Mutations in a nanobody against a Xylophilus ferredoxin domain protein

The target is a (2Fe-2S) ferredoxin domain-containing protein from Xylophilus.

Target sequence: MKNESPRELPFRLDAMVLVCKACGKRSSGPKKFKPKHLAQEFKSEGREARMKTRVVLTSCMGLCPKNAAAVAAIGPDGHPAQFAIESLDQVPQALAAAAPGRS

Starting nanobody, numbered sequentially along the chain: QVQLVESGGGLVQAGGSLRLSCAASGSISRIRAMGWYRQAPGKQRELVAAINSKGSTLYADSVKGRFTISRDNAKNTVYLQMNSLKPGDTAVYYCNLLGVGDGRSAQYWGQGTQVTVSS

Backbone model:
């Protein structure tokens, strides 16, 4: 018997965060930070919030926000939340969208 | 335990306003953000507005300019002022908090409050 479907692997993170690297090259891109600094801020926020967080710099995601970097935050619930991040201070709210739910 | 209690929902005509409140109680440390999400039937839950402990705000594009989030630091309470309401704003609105409540980090959710905007 052959298995025709790929084996599914578990999602063991609290969040996976995709940070648009290309947004730093646009003239209409973020004014207050570079994408690398945004990625580091997400890593730091993950540690402060005690979340297993993987942050990845990625190519353009097709969103192209003005004066901001595009970010997608993905959690165990599977639905990505996408944000235009205008300053590093907005990172906690964006990461929160990916955190696992507690009741 | 962390509990979030929403209030202020209801029925309103298009163009009207509502103000939602959410009070957080229980053993909460390292509050990183509080905010509001909404979910209409058959749709994904979406962020509406969020505010962090330093007062920085983040809004969904669909509500920017119409909704204002604010926080009362002394009471661990957030508010959502919703102006110029449209039928498309109809949803259950959930309060959300990111923090450490029982030695673990998580999002904490309220029970939700219904907002219905009629034509």
């Amino acid at each position: 018997m052959k298995n025709e479907s790929p084996r599914e692997l578990p999602f063991r993170l609290d969040a996976m965060v995709l940070v648009c690297k290309a947004c730093g090259k646009r003239s209409s891109g973020p004014k207050k930070f570079k994408p690398k600094h945004l990625a580091q801020e997400f890593k730091s926020e993950g540690r402060e919030a005690r979340m297993k967080t993987r942050v990845v710099l990625t190519s353009c995601m097709g969103l192209c926000p003005k004066n901001a970097a595009a970010v997608a935050a993905i959690g165990p619930d599977g639905h990505p939340a996408q944000f235009a991040i205008e300053s590093l201070d907005q990172v906690p709210q964006a990461l929160a969208a990916a955190a696992p739910g507690r009741s | 335990q962390v509990q979030l209690v929403e209030s202020g929902g209801g029925l309103v005509q298009a163009g009207g306003s509502l103000r939602l409140s959410c009070a957080a109680s229980g053993s909460i440390s390292r509050i990183r953000a509080m905010g509001w999400y909404r979910q209409a039937p058959g749709k994904q839950r979406e962020l509406v507005a969020a505010i962090n402990s330093k007062g920085s705000t983040l809004y969904a594009d669909s509500v920017k300019g119409r909704f204002t989030i604010s926080r009362d630091n002394a009471k661990n309470t957030v508010y959502l002022q919703m102006n110029s309401l449209k039928p498309g704003d109809t949803a259950v609105y959930y309060c959300n908090l990111l923090g450490v409540g029982d030695g673990r980090s998580a999002q904490y959710w309220g029970q939700g409050t219904q907002v219905t905007v009629s034509s």

All structures and effects on binding described here are computational predictions, not measurements.

The first design combines Arg30Ile in CDR1 with Ser105Asp in CDR3, and the predicted effect is negative. Neither it nor the starting nanobody is placed reliably on the target, so contacts cannot explain the result. Both mutations make the binder more negatively charged, but their effects cannot be separated. The starting sequence remains the reference, the best design so far.

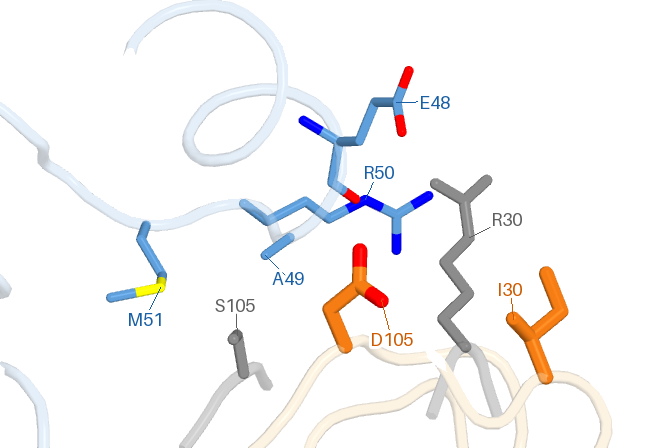
Arg30Ile and Ser105Asp with target Glu48, Ala49, Arg50 and Met51; in close-ups, old side chains are gray, new ones orange and target residues blue. Here and below, any dashes link polar atoms that lie close in one sampled model; the text counts only contacts that most of the models share.

Asn52Glu, in CDR2, is predicted to be harmful. It replaces a neutral amide with a longer, charged side chain. The binding mode is uncertain with either residue, leaving no structural explanation, and Asn52 stays.

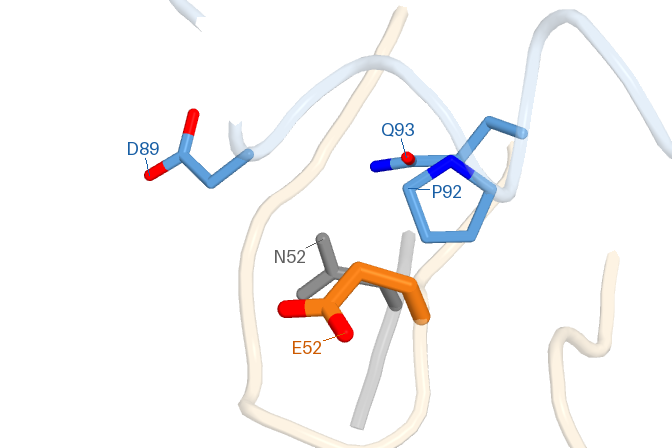
Asn52Glu with target Asp89, Pro92 and Gln93.

With Leu98Phe in CDR3, predicted affinity is much higher. The nanobody now settles into a defined pose, with Phe98 against target Ala49, Met51, Ala96 and Ala99. Small alanines and a flexible methionine offer a nonpolar surface that a broad aromatic ring plausibly covers better than leucine does. This design becomes the reference.

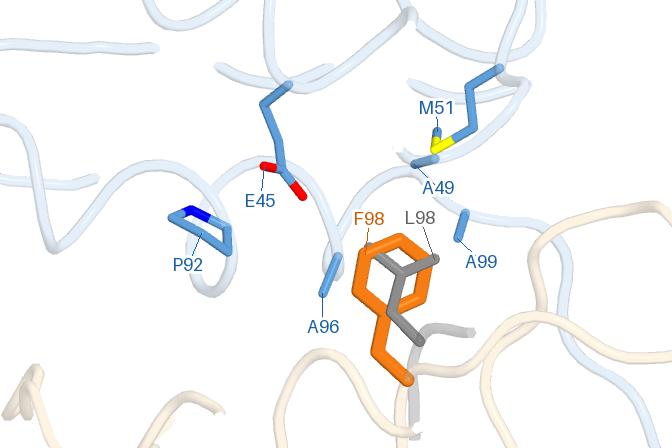
Leu98Phe with target Glu45, Ala49, Met51, Pro92, Ala96 and Ala99.

Pairing Ala33Ser in CDR1 with Ser56Thr in CDR2 is predicted to be harmless. Residue 33 still rests on target Gln93, while residue 56 still lies against target Asp89 and hydrogen-bonds through its backbone to Gln93. The added hydroxyl and methyl groups find no new partners, and binder Gln107 loses its packing on target Ala97. Neither mutation is kept.

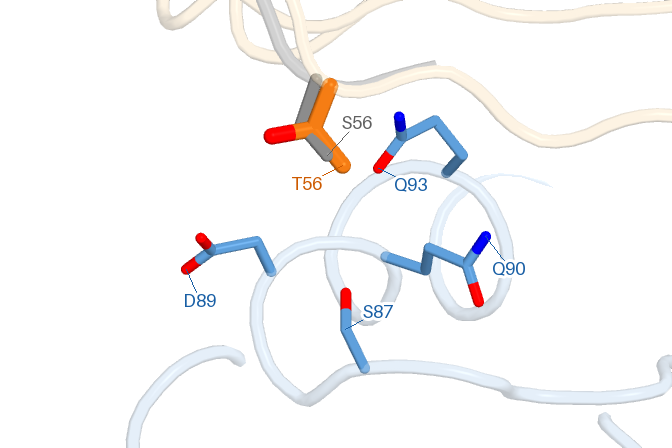
Ser56Thr with target Ser87, Asp89, Gln90 and Gln93.

Gln107Thr, in CDR3, leaves predicted affinity about the same. The glutamine lies along target Ala96, Ala97 and Ala99 and hydrogen-bonds to their backbone. The shorter threonine keeps the packing on Ala99 and bonds to the backbone of target Pro100 instead. Main-chain hydrogen bonds to target Pro100 and Arg102 survive, which may be why the exchange costs so little. The reference is unchanged.

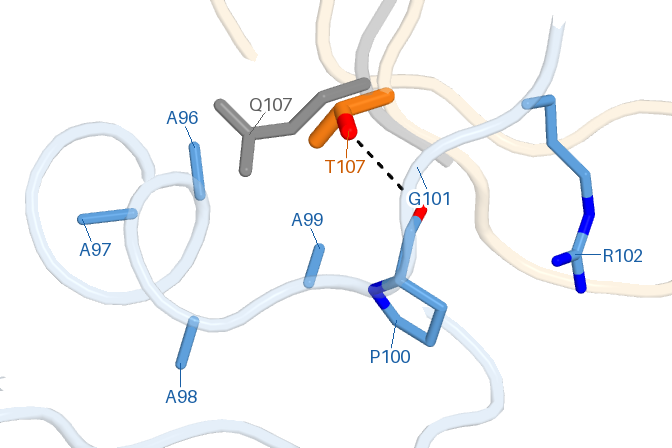
Gln107Thr with the target stretch from Ala96 to Arg102.

For Ser29Phe in CDR1 together with Ser56Thr, the predicted effect is neutral. Residue 29 has no lasting contact with the target in either form, so the ring has no evident surface to cover. Thr56 again reproduces the serine's contacts, and binder Arg32 stops packing on target Glu48. The pair is not adopted.

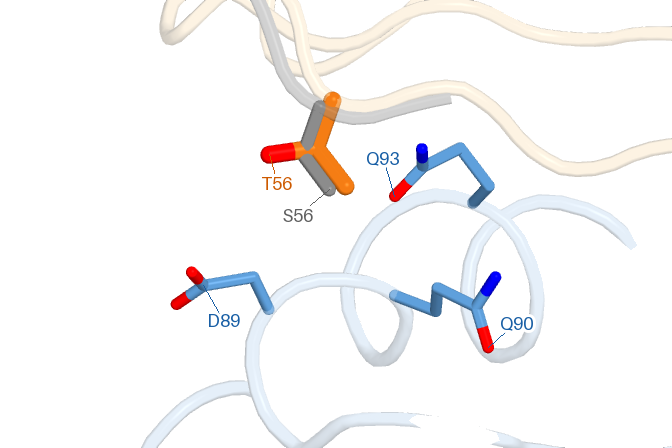
Ser56Thr with target Asp89, Gln90 and Gln93.

Phe98Ile is predicted to destabilize the complex severely. The defined pose disappears, and with it the packing on target Ala49, Met51, Ala96 and Ala99. Isoleucine is also hydrophobic, so shape and reach seem to matter: a smaller side chain that branches next to the backbone may not span this patch. Phe98 stays.

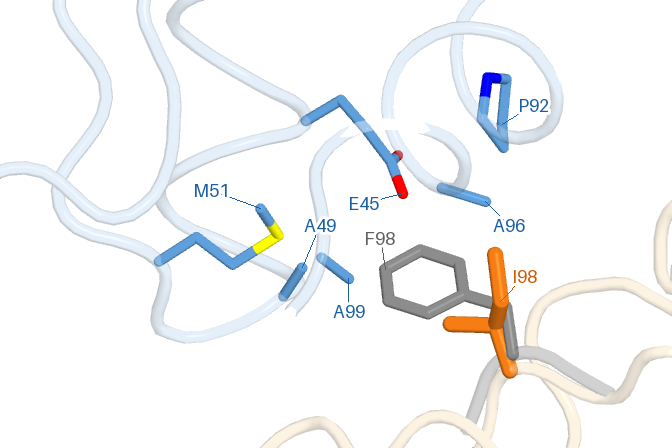
Phe98Ile, laid onto the earlier design's pose, with target Glu45, Ala49, Met51, Pro92, Ala96 and Ala99.

Combining Arg32Asn in CDR1 with Tyr108Asn in CDR3 lowers predicted affinity. Arg32 forms a salt bridge with target Glu45 and leans on Glu48, whereas Asn32 hydrogen-bonds to Glu45 and touches target Pro92. Tyr108 lies against target Arg102, but Asn108 only grazes target Ser103.

The nanobody also shifts. Its Ala33 gains contact with target Pro92, and its Tyr37 with target Ala96 and Pro100. However, binder Thr57 loses a backbone hydrogen bond to target Gln90, binder Lys64 loses a salt bridge to target Glu86, and Phe98 leaves target Ala99. This design cannot show which mutation is responsible, and both are dropped.

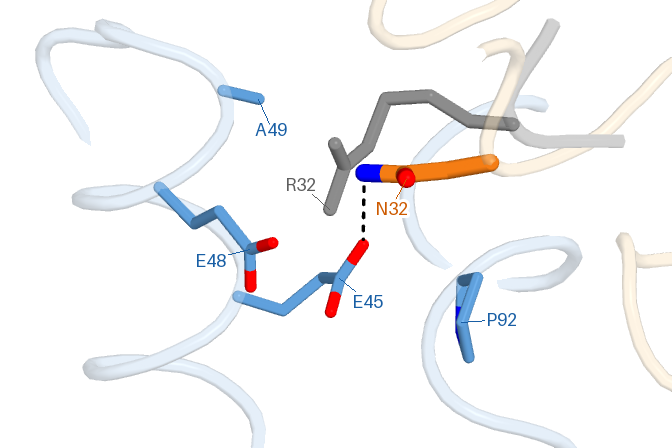
Arg32Asn with target Glu45, Glu48, Ala49 and Pro92.

Ser105Thr makes no appreciable difference to predicted affinity. Both residues hydrogen-bond to the backbone of target Ala49 and sit against Ala49 and Met51, as expected of an exchange that preserves the hydroxyl. A salt bridge appears between binder Arg30 and target Glu48 without a net benefit, and the reference keeps serine.

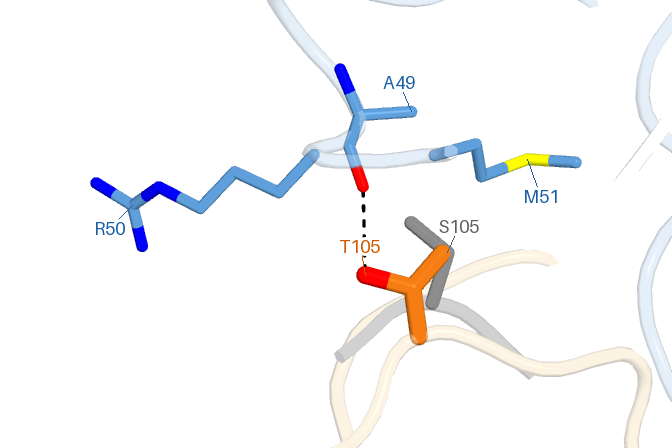
Ser105Thr with target Ala49, Arg50 and Met51.

The predicted effect of Leu58Lys, in CDR2, is strongly negative. Leucine nestles against target Phe83, Gln90 and Gln93, while the lysine variant has no reliable pose. The likely cause is a charge placed where a nonpolar side chain covers an aromatic ring and the glutamines' carbon chains. Leu58 is retained.

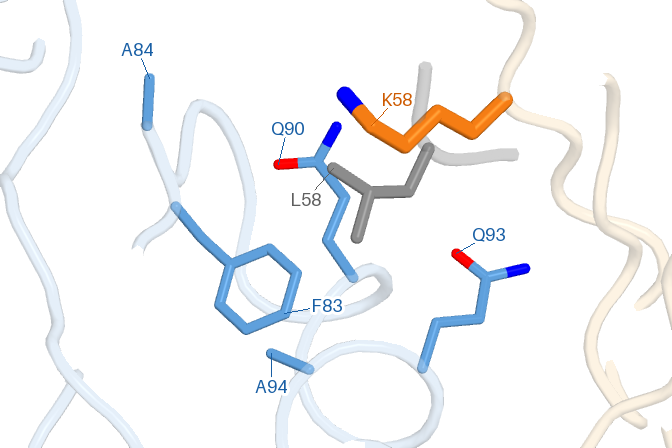
Leu58Lys with target Phe83, Ala84, Gln90, Gln93 and Ala94.

Phe98Leu with Gly103Ala, both in CDR3, is predicted to be harmless. Leucine keeps only target Ala96 from the ring's patch, and residue 103 just brushes target Arg50 before and after. Binder Arg30 gains a bond to the target Glu48 backbone, and binder Leu58 and Val100 gain packing on target Ala94 and Arg50 respectively, while binder Arg32 and Ser105 lose packing.

This design differs from the start only by Gly103Ala, yet it matches the reference. Alanine may therefore compensate for the missing ring, perhaps by restricting the flexible loop, although its own contacts do not explain this. The reference keeps Phe98 and Gly103.

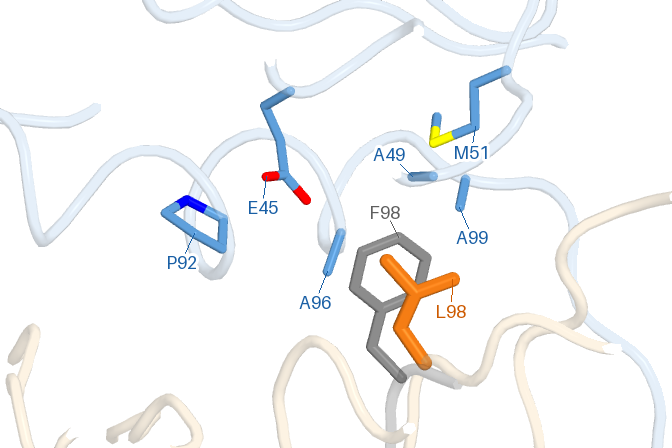
Phe98Leu with target Glu45, Ala49, Met51, Pro92, Ala96 and Ala99.

When Arg32Ser is combined with Tyr108Asn, predicted affinity is far lower. No dependable pose remains to support the contacts of Arg32 with target Glu45 and Glu48, or of Tyr108 with target Arg102. The earlier Asn32 design shares Tyr108Asn and suffers less, so the extra damage traces to serine, which may be too short to reach Glu45. Neither mutation is carried forward.

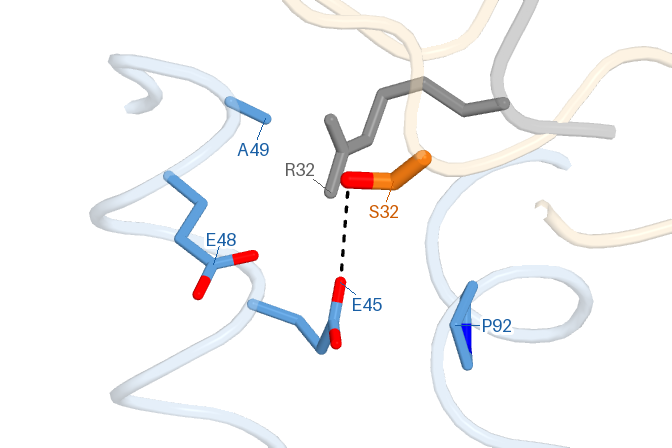
Arg32Ser with target Glu45, Glu48, Ala49 and Pro92.

Ile51Thr and Ser56Tyr, both in CDR2, are together predicted to destabilize the complex. Residue 51 has only marginal contact with target Gln93 either way. Tyr56 keeps the serine's contacts and adds a hydrogen bond to target Asp89, while binder Ser105 loses touch with target Met51. These changes do not clearly explain the decline. Ile51 usually supports the nanobody's core, so a polar replacement could unsettle the loop, but tyrosine's bulk could also be responsible. Both are discarded.

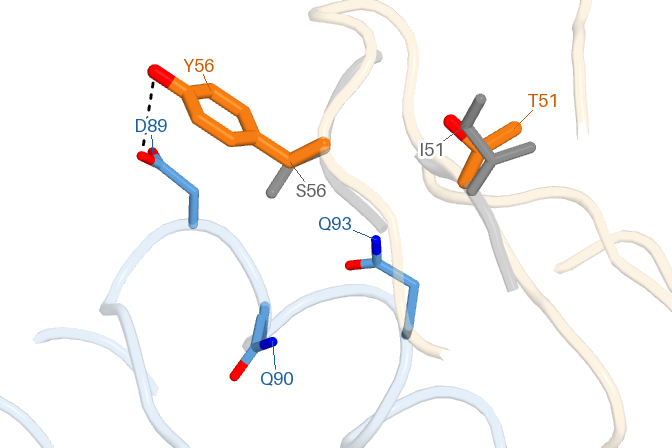
Ile51Thr and Ser56Tyr with target Asp89, Gln90 and Gln93.

Tyr108Asn on its own is predicted to be harmful. The ring's packing on target Arg102 gives way to glancing contact with Arg102 and Ser103. Phe98 also leaves target Ala99, and binder Ser105 loses its hold on target Ala49, although binder Leu47 and Leu58 pick up target Ala97 and Ala94. An aromatic face suits an arginine side chain and may help position CDR3. This mutation could account for the decline in the Asn32 design, so arginine's advantage over asparagine at position 32 is unproven. Tyr108 stays.

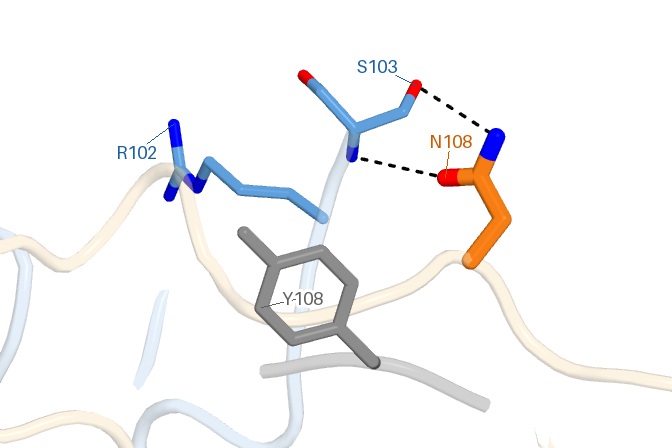
Tyr108Asn, with the old binder laid onto the new pose, beside target Arg102 and Ser103.

Gly101Glu with Gln107Thr, both in CDR3, is predicted to stabilize the complex greatly. Residue 101 makes no persistent target contact as glycine or glutamate, and Thr107 only skims target Ala99, Pro100 and Arg102, giving up the glutamine's hydrogen bonds. Elsewhere, binder Ser56 gains a bond to the backbone of target Asp89, Leu58 reaches target Ala94, and binder Val100 meets target Arg50. Binder Arg32 loses its packing on target Glu48, and Ser105 releases target Ala49.

Since Gln107Thr alone is neutral, the gain points to Glu101, by itself or in concert with threonine. Direct contacts do not explain it, though a less flexible loop or a more suitable charge might. This design becomes the reference.

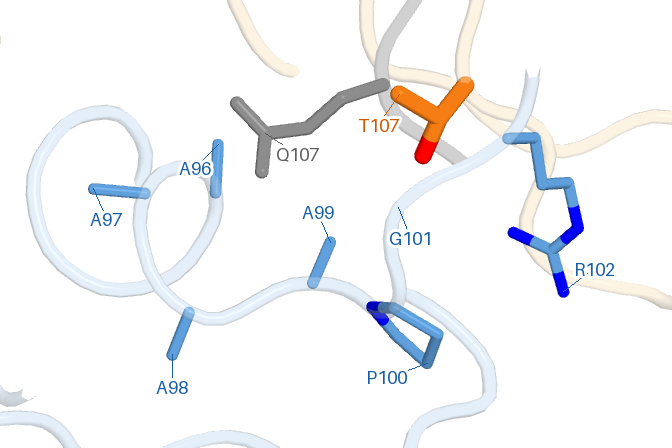
Gln107Thr with target Ala96, Ala97, Ala98, Ala99, Pro100, Gly101 and Arg102.

Thr57Ser in CDR2 with Arg104Ile in CDR3 has a neutral predicted effect. Residue 57 bonds to target Gln90 through its backbone, which serine preserves. Residue 104 hardly meets target Arg50 in either form, so removing its charge plausibly matters little. Binder Ser56 loses its bond to the target Asp89 backbone, and the reference stands.

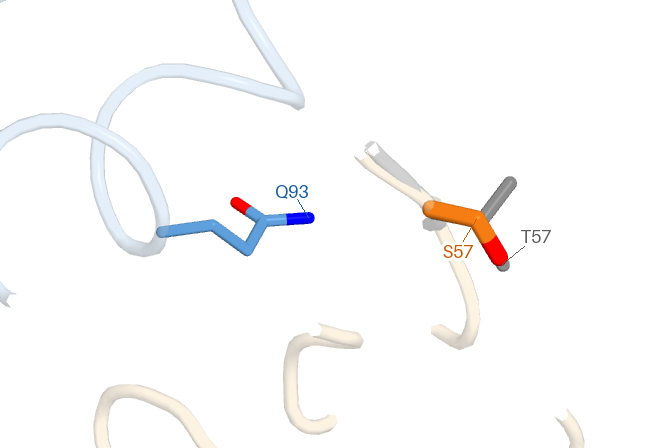
Thr57Ser with target Gln93.

The best design overall carries Leu98Phe, Gly101Glu and Gln107Thr. Its predicted affinity is much higher than that of the start, and its interface is modelled with moderate confidence.

Final sequence: QVQLVESGGGLVQAGGSLRLSCAASGSISRIRAMGWYRQAPGKQRELVAAINSKGSTLYADSVKGRFTISRDNAKNTVYLQMNSLKPGDTAVYYCNLFGVEDGRSATYWGQGTQVTVSS

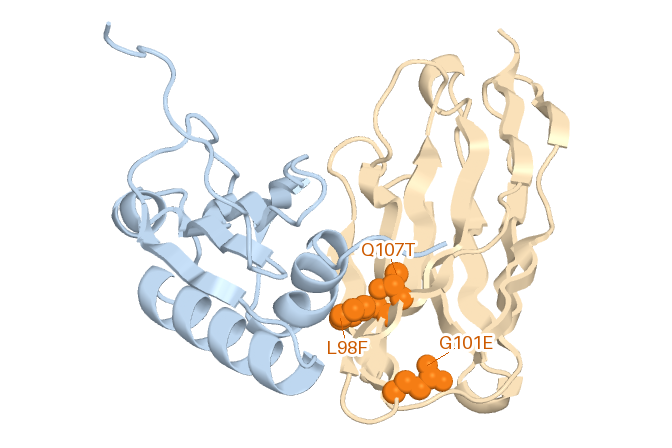
The final complex, with the target in pale blue, the binder in pale orange and side chains that differ from the start as orange spheres.

On this target, the predictions favor nonpolar cover at two patches. Binder position 98 is best served by an aromatic ring over target Ala49, Met51, Ala96 and Ala99, with leucine keeping pace only alongside Ala103. Position 58 favors a hydrophobic side chain against target Phe83, Gln90, Gln93 and Ala94. Around these, the models favor a polar residue at 32 long enough to reach target Glu45, tyrosine at 108, and Glu101 paired with Thr107, whose benefit appears indirect.

Small hydroxyl residues suit binder positions 56, 57 and 105, with 56 and 57 bonding through their backbone to target Gln93 and Gln90. Binder Asn52 bonds to the backbone of target Asp89, and that nearby acid may explain why glutamate fares poorly there. Framework residues Tyr37, Gln44, Leu47 and Lys64 meet target Ala97, His79, Phe83 and Glu86 respectively, though none is tested by mutation. The predictions argue against isoleucine at 98, lysine at 58, glutamate at 52 and asparagine at 108, especially with serine at 32, and against the pairs Ile30 with Asp105 and Thr51 with Tyr56.